Tuning a nanobody against an EthD domain protein

The target is an EthD domain-containing protein from Paraburkholderia: MSHIASPTVYVTYEGAPADRFDRSYYVEHHLPLVMRAWQQYGLESVAAFFPPLTHVGTLVICECRFRDEAAIDTAFGSQEAAAVMADVPRFTDLAPTRLRITLL

The starting binder is this nanobody, numbered sequentially along the chain: QVKLQQSGGGLVQPGGSLRLSCAASESISDGVYMGWYRQAPGNQRELVATIAFYYPPEYADSVKGRFTISRDNAKNTVYLQMNNLEPGDTAVYYCNLLSKKRLVRITAYWGQGTQVTVSS

In silico complex, binder last:
């Protein structure tokens, strides 16, 4: 249908304030790896946000904007996805959660 | 917005050489990743070569030893030297830049594309 809207996936990490999350590595190394892995499949941009956390909750939100819905499925199903997931222990022991946005 | 202006390309015989250039409208010296991708008709765009400030260049297996990526930070330009070209290298070649904004947002920019045709 229309490709004017940029479908978005939010990747979040949930935990406690003391859980390990190397923000510098995430922004300087992991996010560029994600872009290089998936830009060929239509990933247009990534942005990281670090909500203030005083108890259990969301430590990190990554906004991943894609060209279209099919690009999301192609990227996450790609062989490059393994390299992205293999990098996660370099910055955290938490598992990422993916949230696809449903347009109303 | 970053603009990427490509030049070079064209028609060559097998075994020939071409050099592609890509000039960026902003500095490429600070943590910016640049690269070359290519796309043949009916295929997905595929990585050819990448270059980053702190890392050695990386190449697709199909071009290793034949292609060399380099950069000139003073001219904000990245180059792809393509030697010993084969018919399978025929494709539109796209320059790519990953630009950081506010240290937390990375956006992909693409050049207009340059046709490379290896005749045979």
């Amino acid at each position: 249908m229309s490709h004017i809207a940029s479908p978005t996936v939010y990747v979040t990490y949930e935990g406690a304030p003391a859980d390990r999350f190397d923000r510098s590595y995430y922004v300087e190394h992991h996010l560029p790896l994600v872009m290089r892995a998936w830009q060929q499949y239509g990933l247009e941009s990534v942005a990281a946000f670090f909500p203030p956390l005083t108890h259990v909750g969301t430590l990190v939100i990554c906004e991943c904007r894609f060209r279209d819905e099919a690009a999301i499925d192609t990227a996450f199903g790609s062989q490059e996805a393994a390299a992205v997931m293999a990098d996660v222990p370099r910055f955290t022991d938490l598992a990422p959660t993916r949230l696809r946005i449903t347009l109303l | 917005q970053v603009k990427l202006q490509q030049s070079g390309g064209g028609l060559v015989q097998p075994g020939g050489s071409l050099r592609l250039s890509c000039a960026a409208s902003e500095s490429i010296s600070d943590g910016v990743y640049m690269g070359w991708y290519r796309q043949a008709p009916g295929n997905q765009r595929e990585l050819v070569a990448t270059i980053a400030f702190y890392y050695p260049p990386e190449y697709a297996d199909s071009v290793k030893g034949r292609f060399t990526i380099s950069r000139d930070n003073a001219k904000n330009t990245v180059y792809l030297q393509m030697n010993n070209l084969e018919p399978g290298d025929t494709a539109v070649y796209y320059c790519n830049l990953l630009s950081k904004k506010r240290l937390v947002r990375i956006t992909a920019y693409w050049g207009q594309g340059t046709q490379v045709t290896v005749s045979s």

Every structure and every statement about binding here comes from computation rather than experiment.

We begin with R105A in the binder's CDR3 loop. R105 rests against the target's A47 and forms a salt bridge with its E63, while sitting near the like charge of its R65. Predicted binding strength is lower than for the parent, so the arginine stays. The variant has no reliable pose to inspect, but alanine gives up both charge and reach, and either could matter.

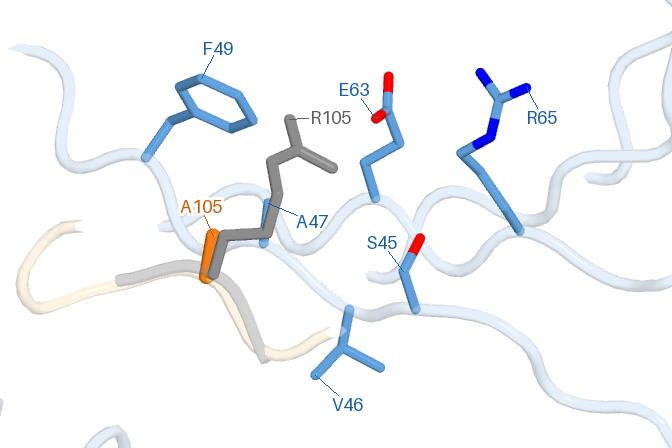
R105A near target residues A47, E63 and R65, with the old side chain in gray, the new one in orange and the target in blue. Here and below, any dashes link polar atoms that lie close in one sampled model; the text counts only contacts that most of the models share.

The next step is T107V, also in CDR3, where the threonine lies against S45 on a target strand. According to the prediction, this makes the binder better at holding the target, and it becomes the parent. Valine keeps the same contact, so the contacts alone don't explain the gain. It has threonine's shape with a methyl in place of the hydroxyl, and may simply be cheaper to shield from water.

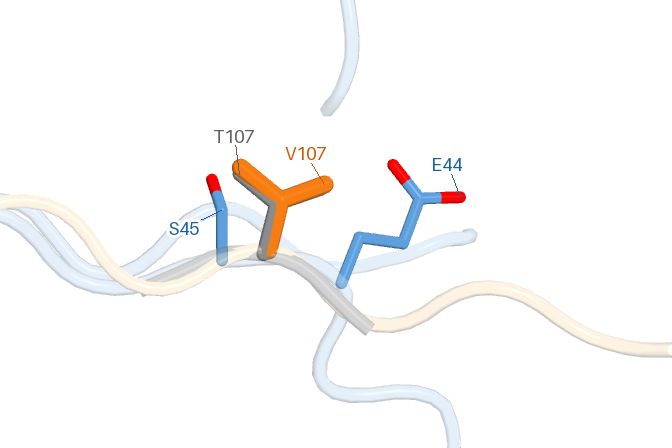
T107V beside target residues E44 and S45.

L103V shortens a CDR3 residue that only grazes the target's V27. The modelled grip is far looser than before, with no dependable placement of the binder, and L103 is retained. So faint a contact cannot account for this. Perhaps valine, which branches right next to the backbone, disturbs the shape of the loop.

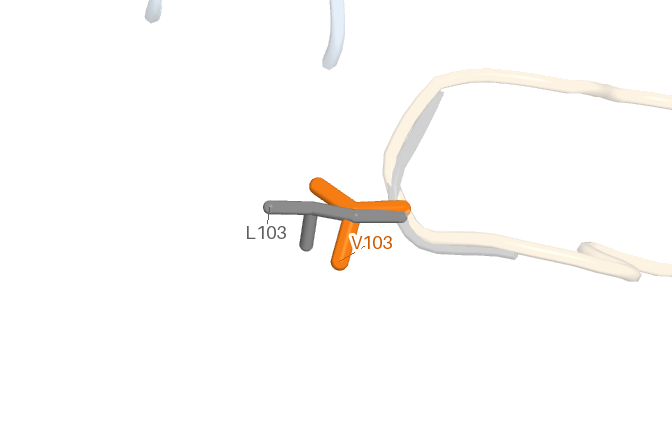
L103V, with no target residue close enough to be drawn.

R105L puts a nonpolar side chain in place of the binder arginine that touches the target's A47 and pairs with its E63. Computed binding strength falls below the parent's, and the replacement is dropped. Leucine still meets A47, and the binder's Y33 gains a contact with the target's P32, but the salt bridge is gone. In this parent, these contacts apparently don't make up for it.

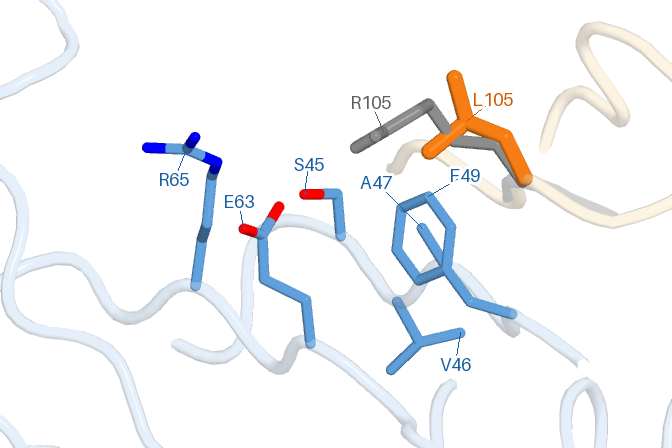
R105L with target residues A47, E63 and R65.

A108I enlarges a CDR3 residue whose backbone hydrogen-bonds to the backbone of the target's E44. The prediction has the binder much worse at holding the target, so the parent stands. No trustworthy pose emerges. Backbone pairing needs two chains to come close together, and a branched side chain may get in the way.

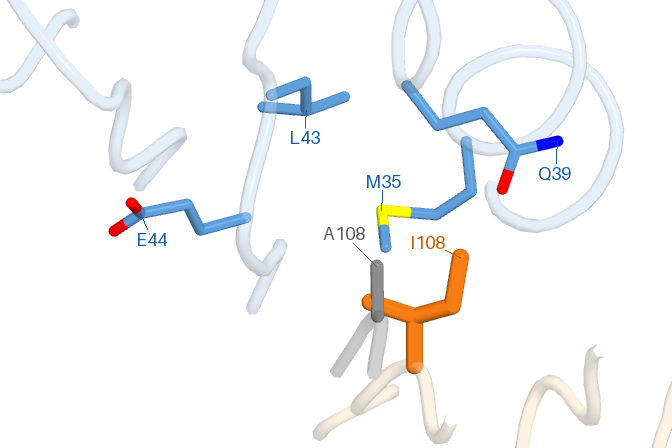
A108I among target residues M35, Q39, L43 and E44.

A108E gives the same binder position, paired with the target's E44, a flexible acidic side chain. The expected grip is much looser than the parent's, and alanine stays. The model cannot settle on a complex. Size may be the trouble again, possibly compounded by a negative charge near E44.

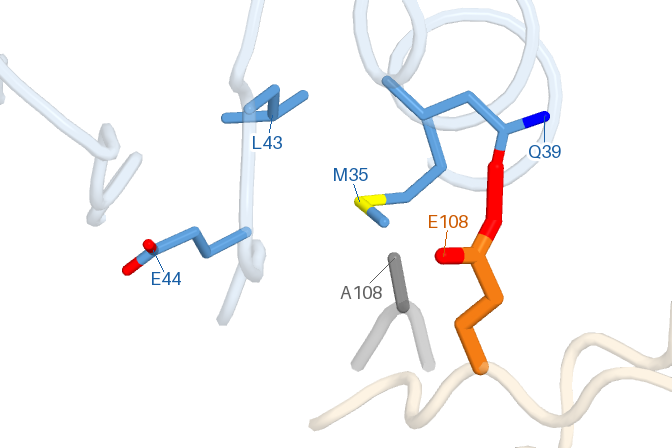
A108E among target residues M35, Q39, L43 and E44.

A108Y tries an aromatic ring in place of the alanine that backbone-bonds to the target's E44. Predicted binding is far weaker than for the parent, which is kept. The binder's position is again uncertain. With nonpolar, charged and aromatic side chains faring alike, lack of room is the simplest inference.

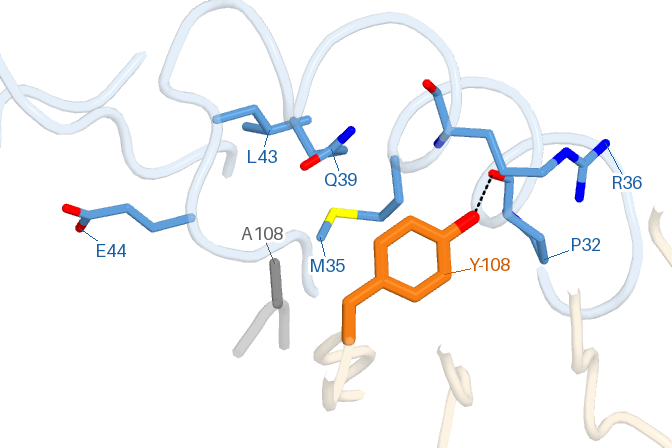
A108Y with target residues M35, R36, Q39 and E44.

R105T replaces the binder's partner for target residues A47 and E63 with a short, polar residue. According to the prediction, the binder becomes worse at holding the target, and R105 remains. Threonine keeps the A47 contact, and the binder's Y55 picks up a hydrogen bond to the target's H29. The missing salt bridge is the likely cost, since a favorable shape for a strand and a hydroxyl cannot supply that charge.

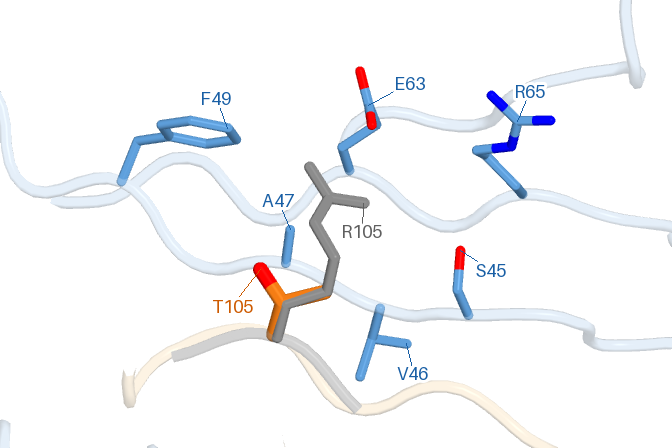
R105T with target residues A47, E63 and R65.

N96Y moves to the base of CDR3, where the asparagine hydrogen-bonds to Q39 on a target helix. The modelled grip is looser than before, so the replacement is set aside. Tyrosine leans on Q39 without the hydrogen bond, and the binder's L98 loses touch with that residue. The binder's Y33 gains a contact with target P32, and its Y37 bonds to the backbone of target R36. A well-placed polar partner for Q39 seems worth more than these additions.

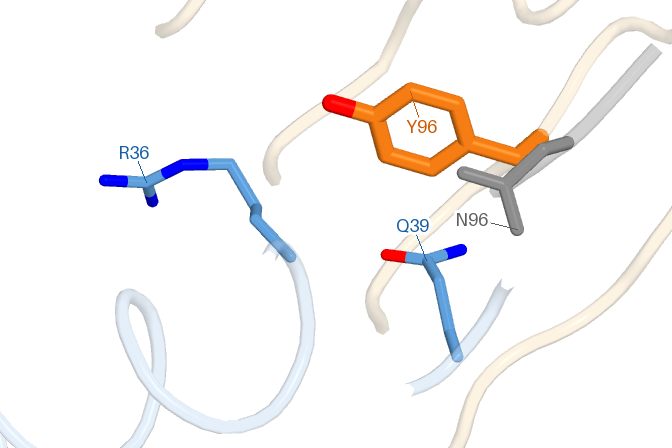
N96Y beside target residues R36 and Q39.

V104P changes a CDR3 valine that touches the target's V27 and A48 and shares a backbone hydrogen bond with A48. Predicted binding strength is higher than for the parent, and this variant takes over, carrying V107 with it. Proline keeps the backbone bond and now rests against the target's F49. Its ring restricts the backbone, which may help hold the loop in a suitable shape, though the new contact could also contribute.

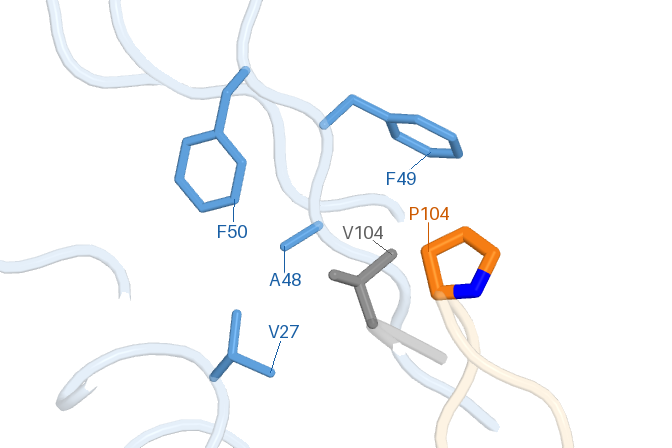
V104P with target residues V27, A48, F49 and F50.

L98E puts a charge where the binder's CDR3 leucine meets M35 on the target helix. The prediction makes the binder far worse at holding the target, and leucine is kept. There is no convincing pose. Glutamate probably both removes a hydrophobic contact and pays to shed its water against a methionine that offers nothing in return.

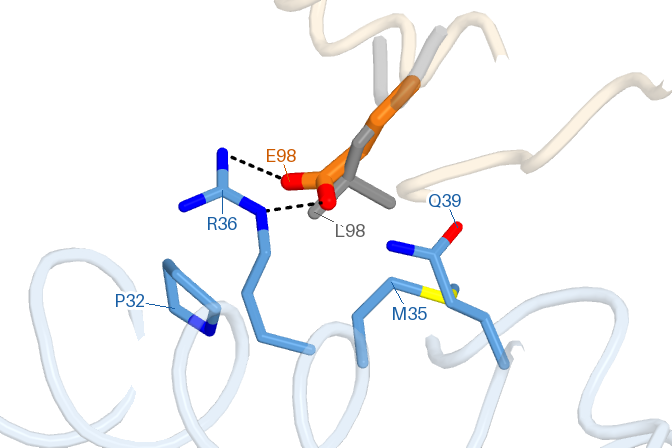
L98E facing target residues P32, M35, R36 and Q39.

N96S shortens the binder side chain that hydrogen-bonds to the target's Q39. The computed grip is far looser than before, and N96 stays. The binder cannot be placed with confidence. Serine can make hydrogen bonds but may be too short to make this one. Together with tyrosine, it suggests that asparagine's length and geometry both matter.

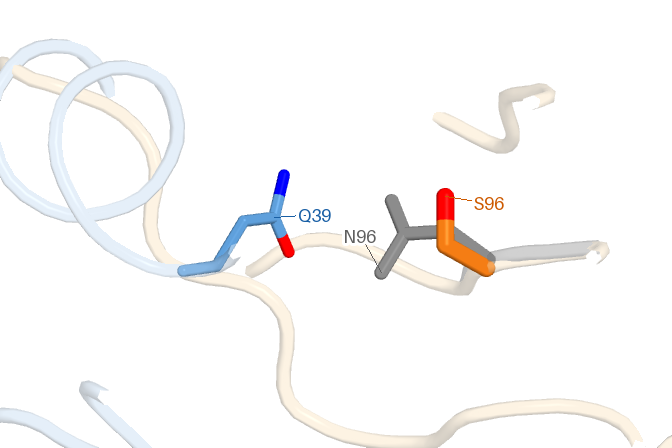
N96S, laid onto the earlier design's pose, beside target residue Q39.

I106F alters a well-connected CDR3 residue, which nestles against the target's L31, P32, M35 and V46 and pairs with the backbone of V46. Predicted binding strength is about level with the parent's, so isoleucine remains. Phenylalanine keeps the backbone bond and most of those neighbors, trading M35 for V27, while the binder's P104 loses its backbone bond to target A48. This hydrophobic patch seems to accept a ring, with gains and losses roughly cancelling.

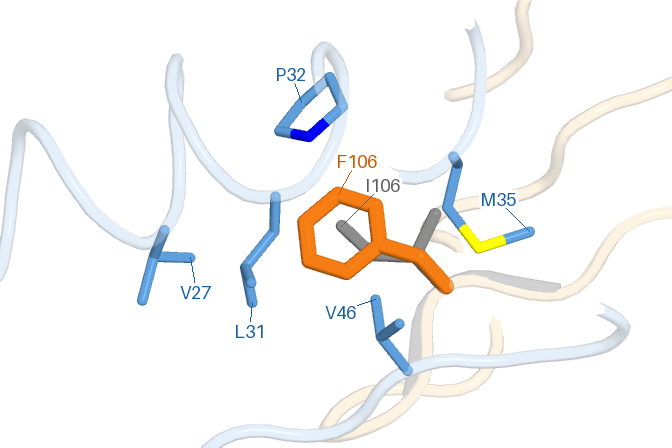
I106F among target residues V27, L31, P32, M35 and V46.

A108M brings a long, unbranched side chain to the binder position that backbone-bonds to the target's E44. According to the prediction, the binder is much worse at holding the target, and the parent is unchanged. No clear binding arrangement appears. Even a flexible, uncharged side chain seems not to fit, which strengthens the case that this spot is cramped.

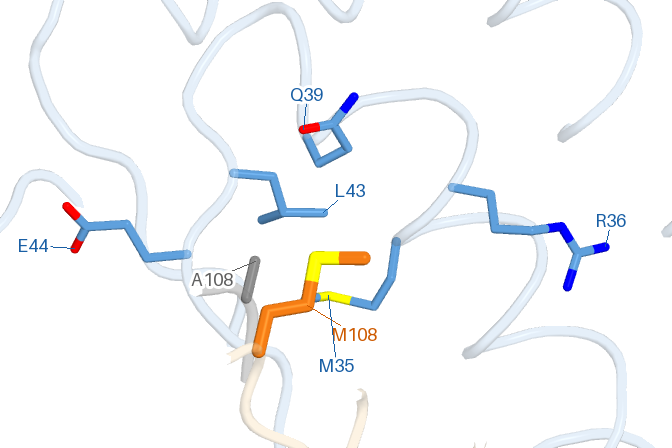
A108M among target residues M35, Q39, L43 and E44.

R105L now comes up in the parent carrying P104, where the arginine still touches the target's A47 and pairs with its E63. The modelled grip is about the same as before, and R105 is retained. Leucine keeps A47 but loses the salt bridge, and a second one, between binder K100 and target E28, also disappears. The binder's P104 gains a contact with target V27. That extra packing may compensate, though the contacts don't fully explain the tie. The cost of losing the arginine appears to depend on the rest of the loop.

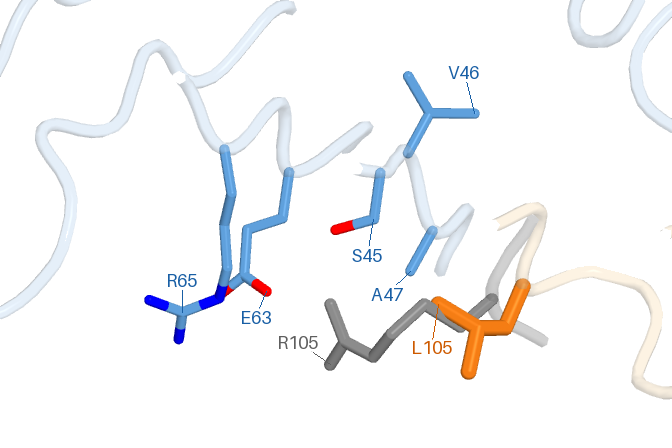
R105L with target residues A47, E63 and R65.

L98G removes the binder side chain that lies against the target's M35. Expected binding strength is lower than for the parent, so L98 stays. Glycine makes no consistent contact with the target. The binder's P104 loses its backbone bond to target A48, although its Y37 gains a bond to the backbone of target R36. The penalty is milder than with glutamate, suggesting that leaving M35 uncovered costs less than pressing a charge against it.

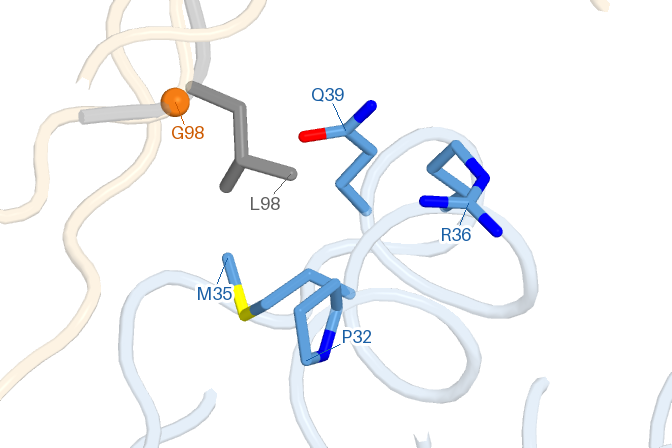
L98G facing target residues P32, M35, R36 and Q39.

R105Q swaps the binder arginine, with its contacts to target A47 and E63, for a fairly long, neutral, polar residue. The prediction leaves the binder worse at holding the target, and the arginine is kept. Glutamine touches A47 but makes no bond to E63. The charge therefore looks useful, although leucine's tie in this same parent suggests that nonpolar packing can sometimes stand in for it.

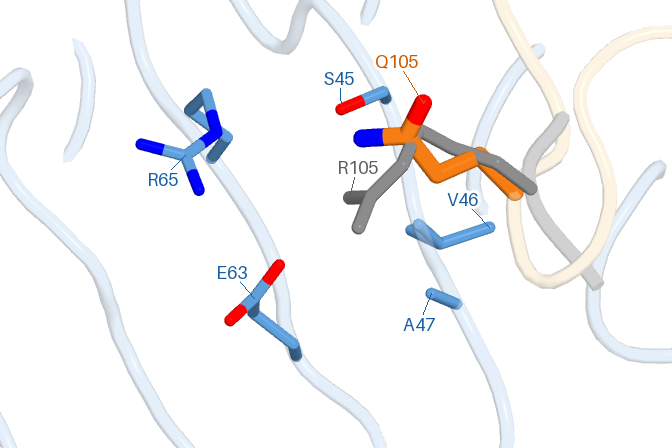
R105Q with target residues A47, E63 and R65.

P104T replaces the binder proline that rests on the target's F49 and backbone-bonds to its A48. The predicted grip is tighter than before, and the replacement is adopted. Threonine touches the target's V27, as valine did, and hydrogen-bonds to the backbone of A48. Having a methyl for the one and a hydroxyl for the other may be its advantage over both valine and proline. The F49 contact and proline's rigidity both appear dispensable.

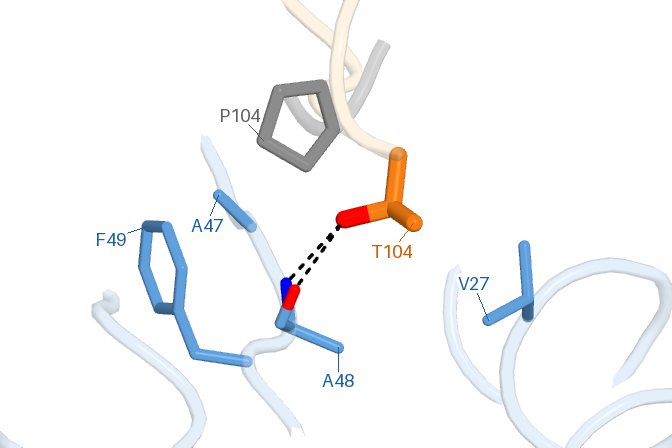
P104T with target residues V27, A47, A48 and F49.

The best design overall differs from the start by T107V and V104T, the latter reached by way of proline. It is predicted to bind far better than the starting nanobody, with moderate confidence in the modelled interface.

Its sequence is: QVKLQQSGGGLVQPGGSLRLSCAASESISDGVYMGWYRQAPGNQRELVATIAFYYPPEYADSVKGRFTISRDNAKNTVYLQMNNLEPGDTAVYYCNLLSKKRLTRIVAYWGQGTQVTVSS

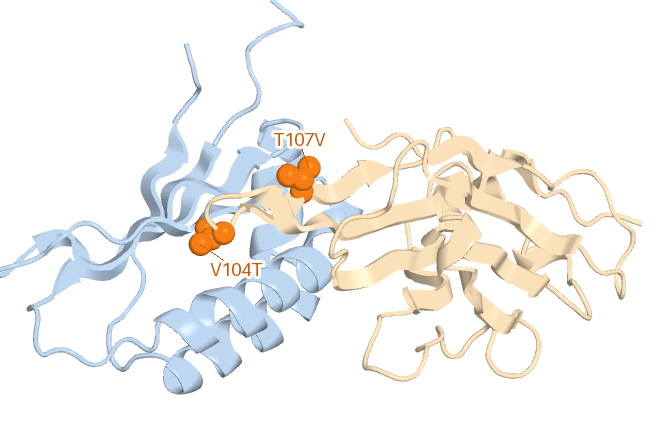
The whole final complex, with the target in pale blue, the binder in pale orange and the side chains that differ from the start as orange spheres.

For this target, the predictions favor a CDR3 that runs along the strand from E44 to A48, with binder positions 106 and 108 pairing backbone to backbone with target V46 and E44. Position 108 is best left as alanine, since every larger residue tried was heavily penalized. Position 106 suits a sizeable hydrophobic side chain, isoleucine or phenylalanine, for the target's patch around L31, P32 and V46. Valine is preferred to threonine at 107, while threonine does best at 104, between target V27 and the A48 backbone. Arginine is the most dependable choice at 105, opposite target E63, with leucine matching it in only one parent.

Against the target's helical surface, the predictions favor leucine at binder position 98 to cover M35 and asparagine at 96 to bond with Q39. The binder's K100 pairs with target E28, its V32 and Y33 meet P32 and R36, and its framework residues Y37, Q44 and W110 contact the stretch from Q39 to Y41, though none of these binder positions was varied. The changes to avoid are added bulk at 108, an acid or a missing side chain at 98, serine or tyrosine at 96, and valine at 103, a position that seems to matter despite hardly reaching the target.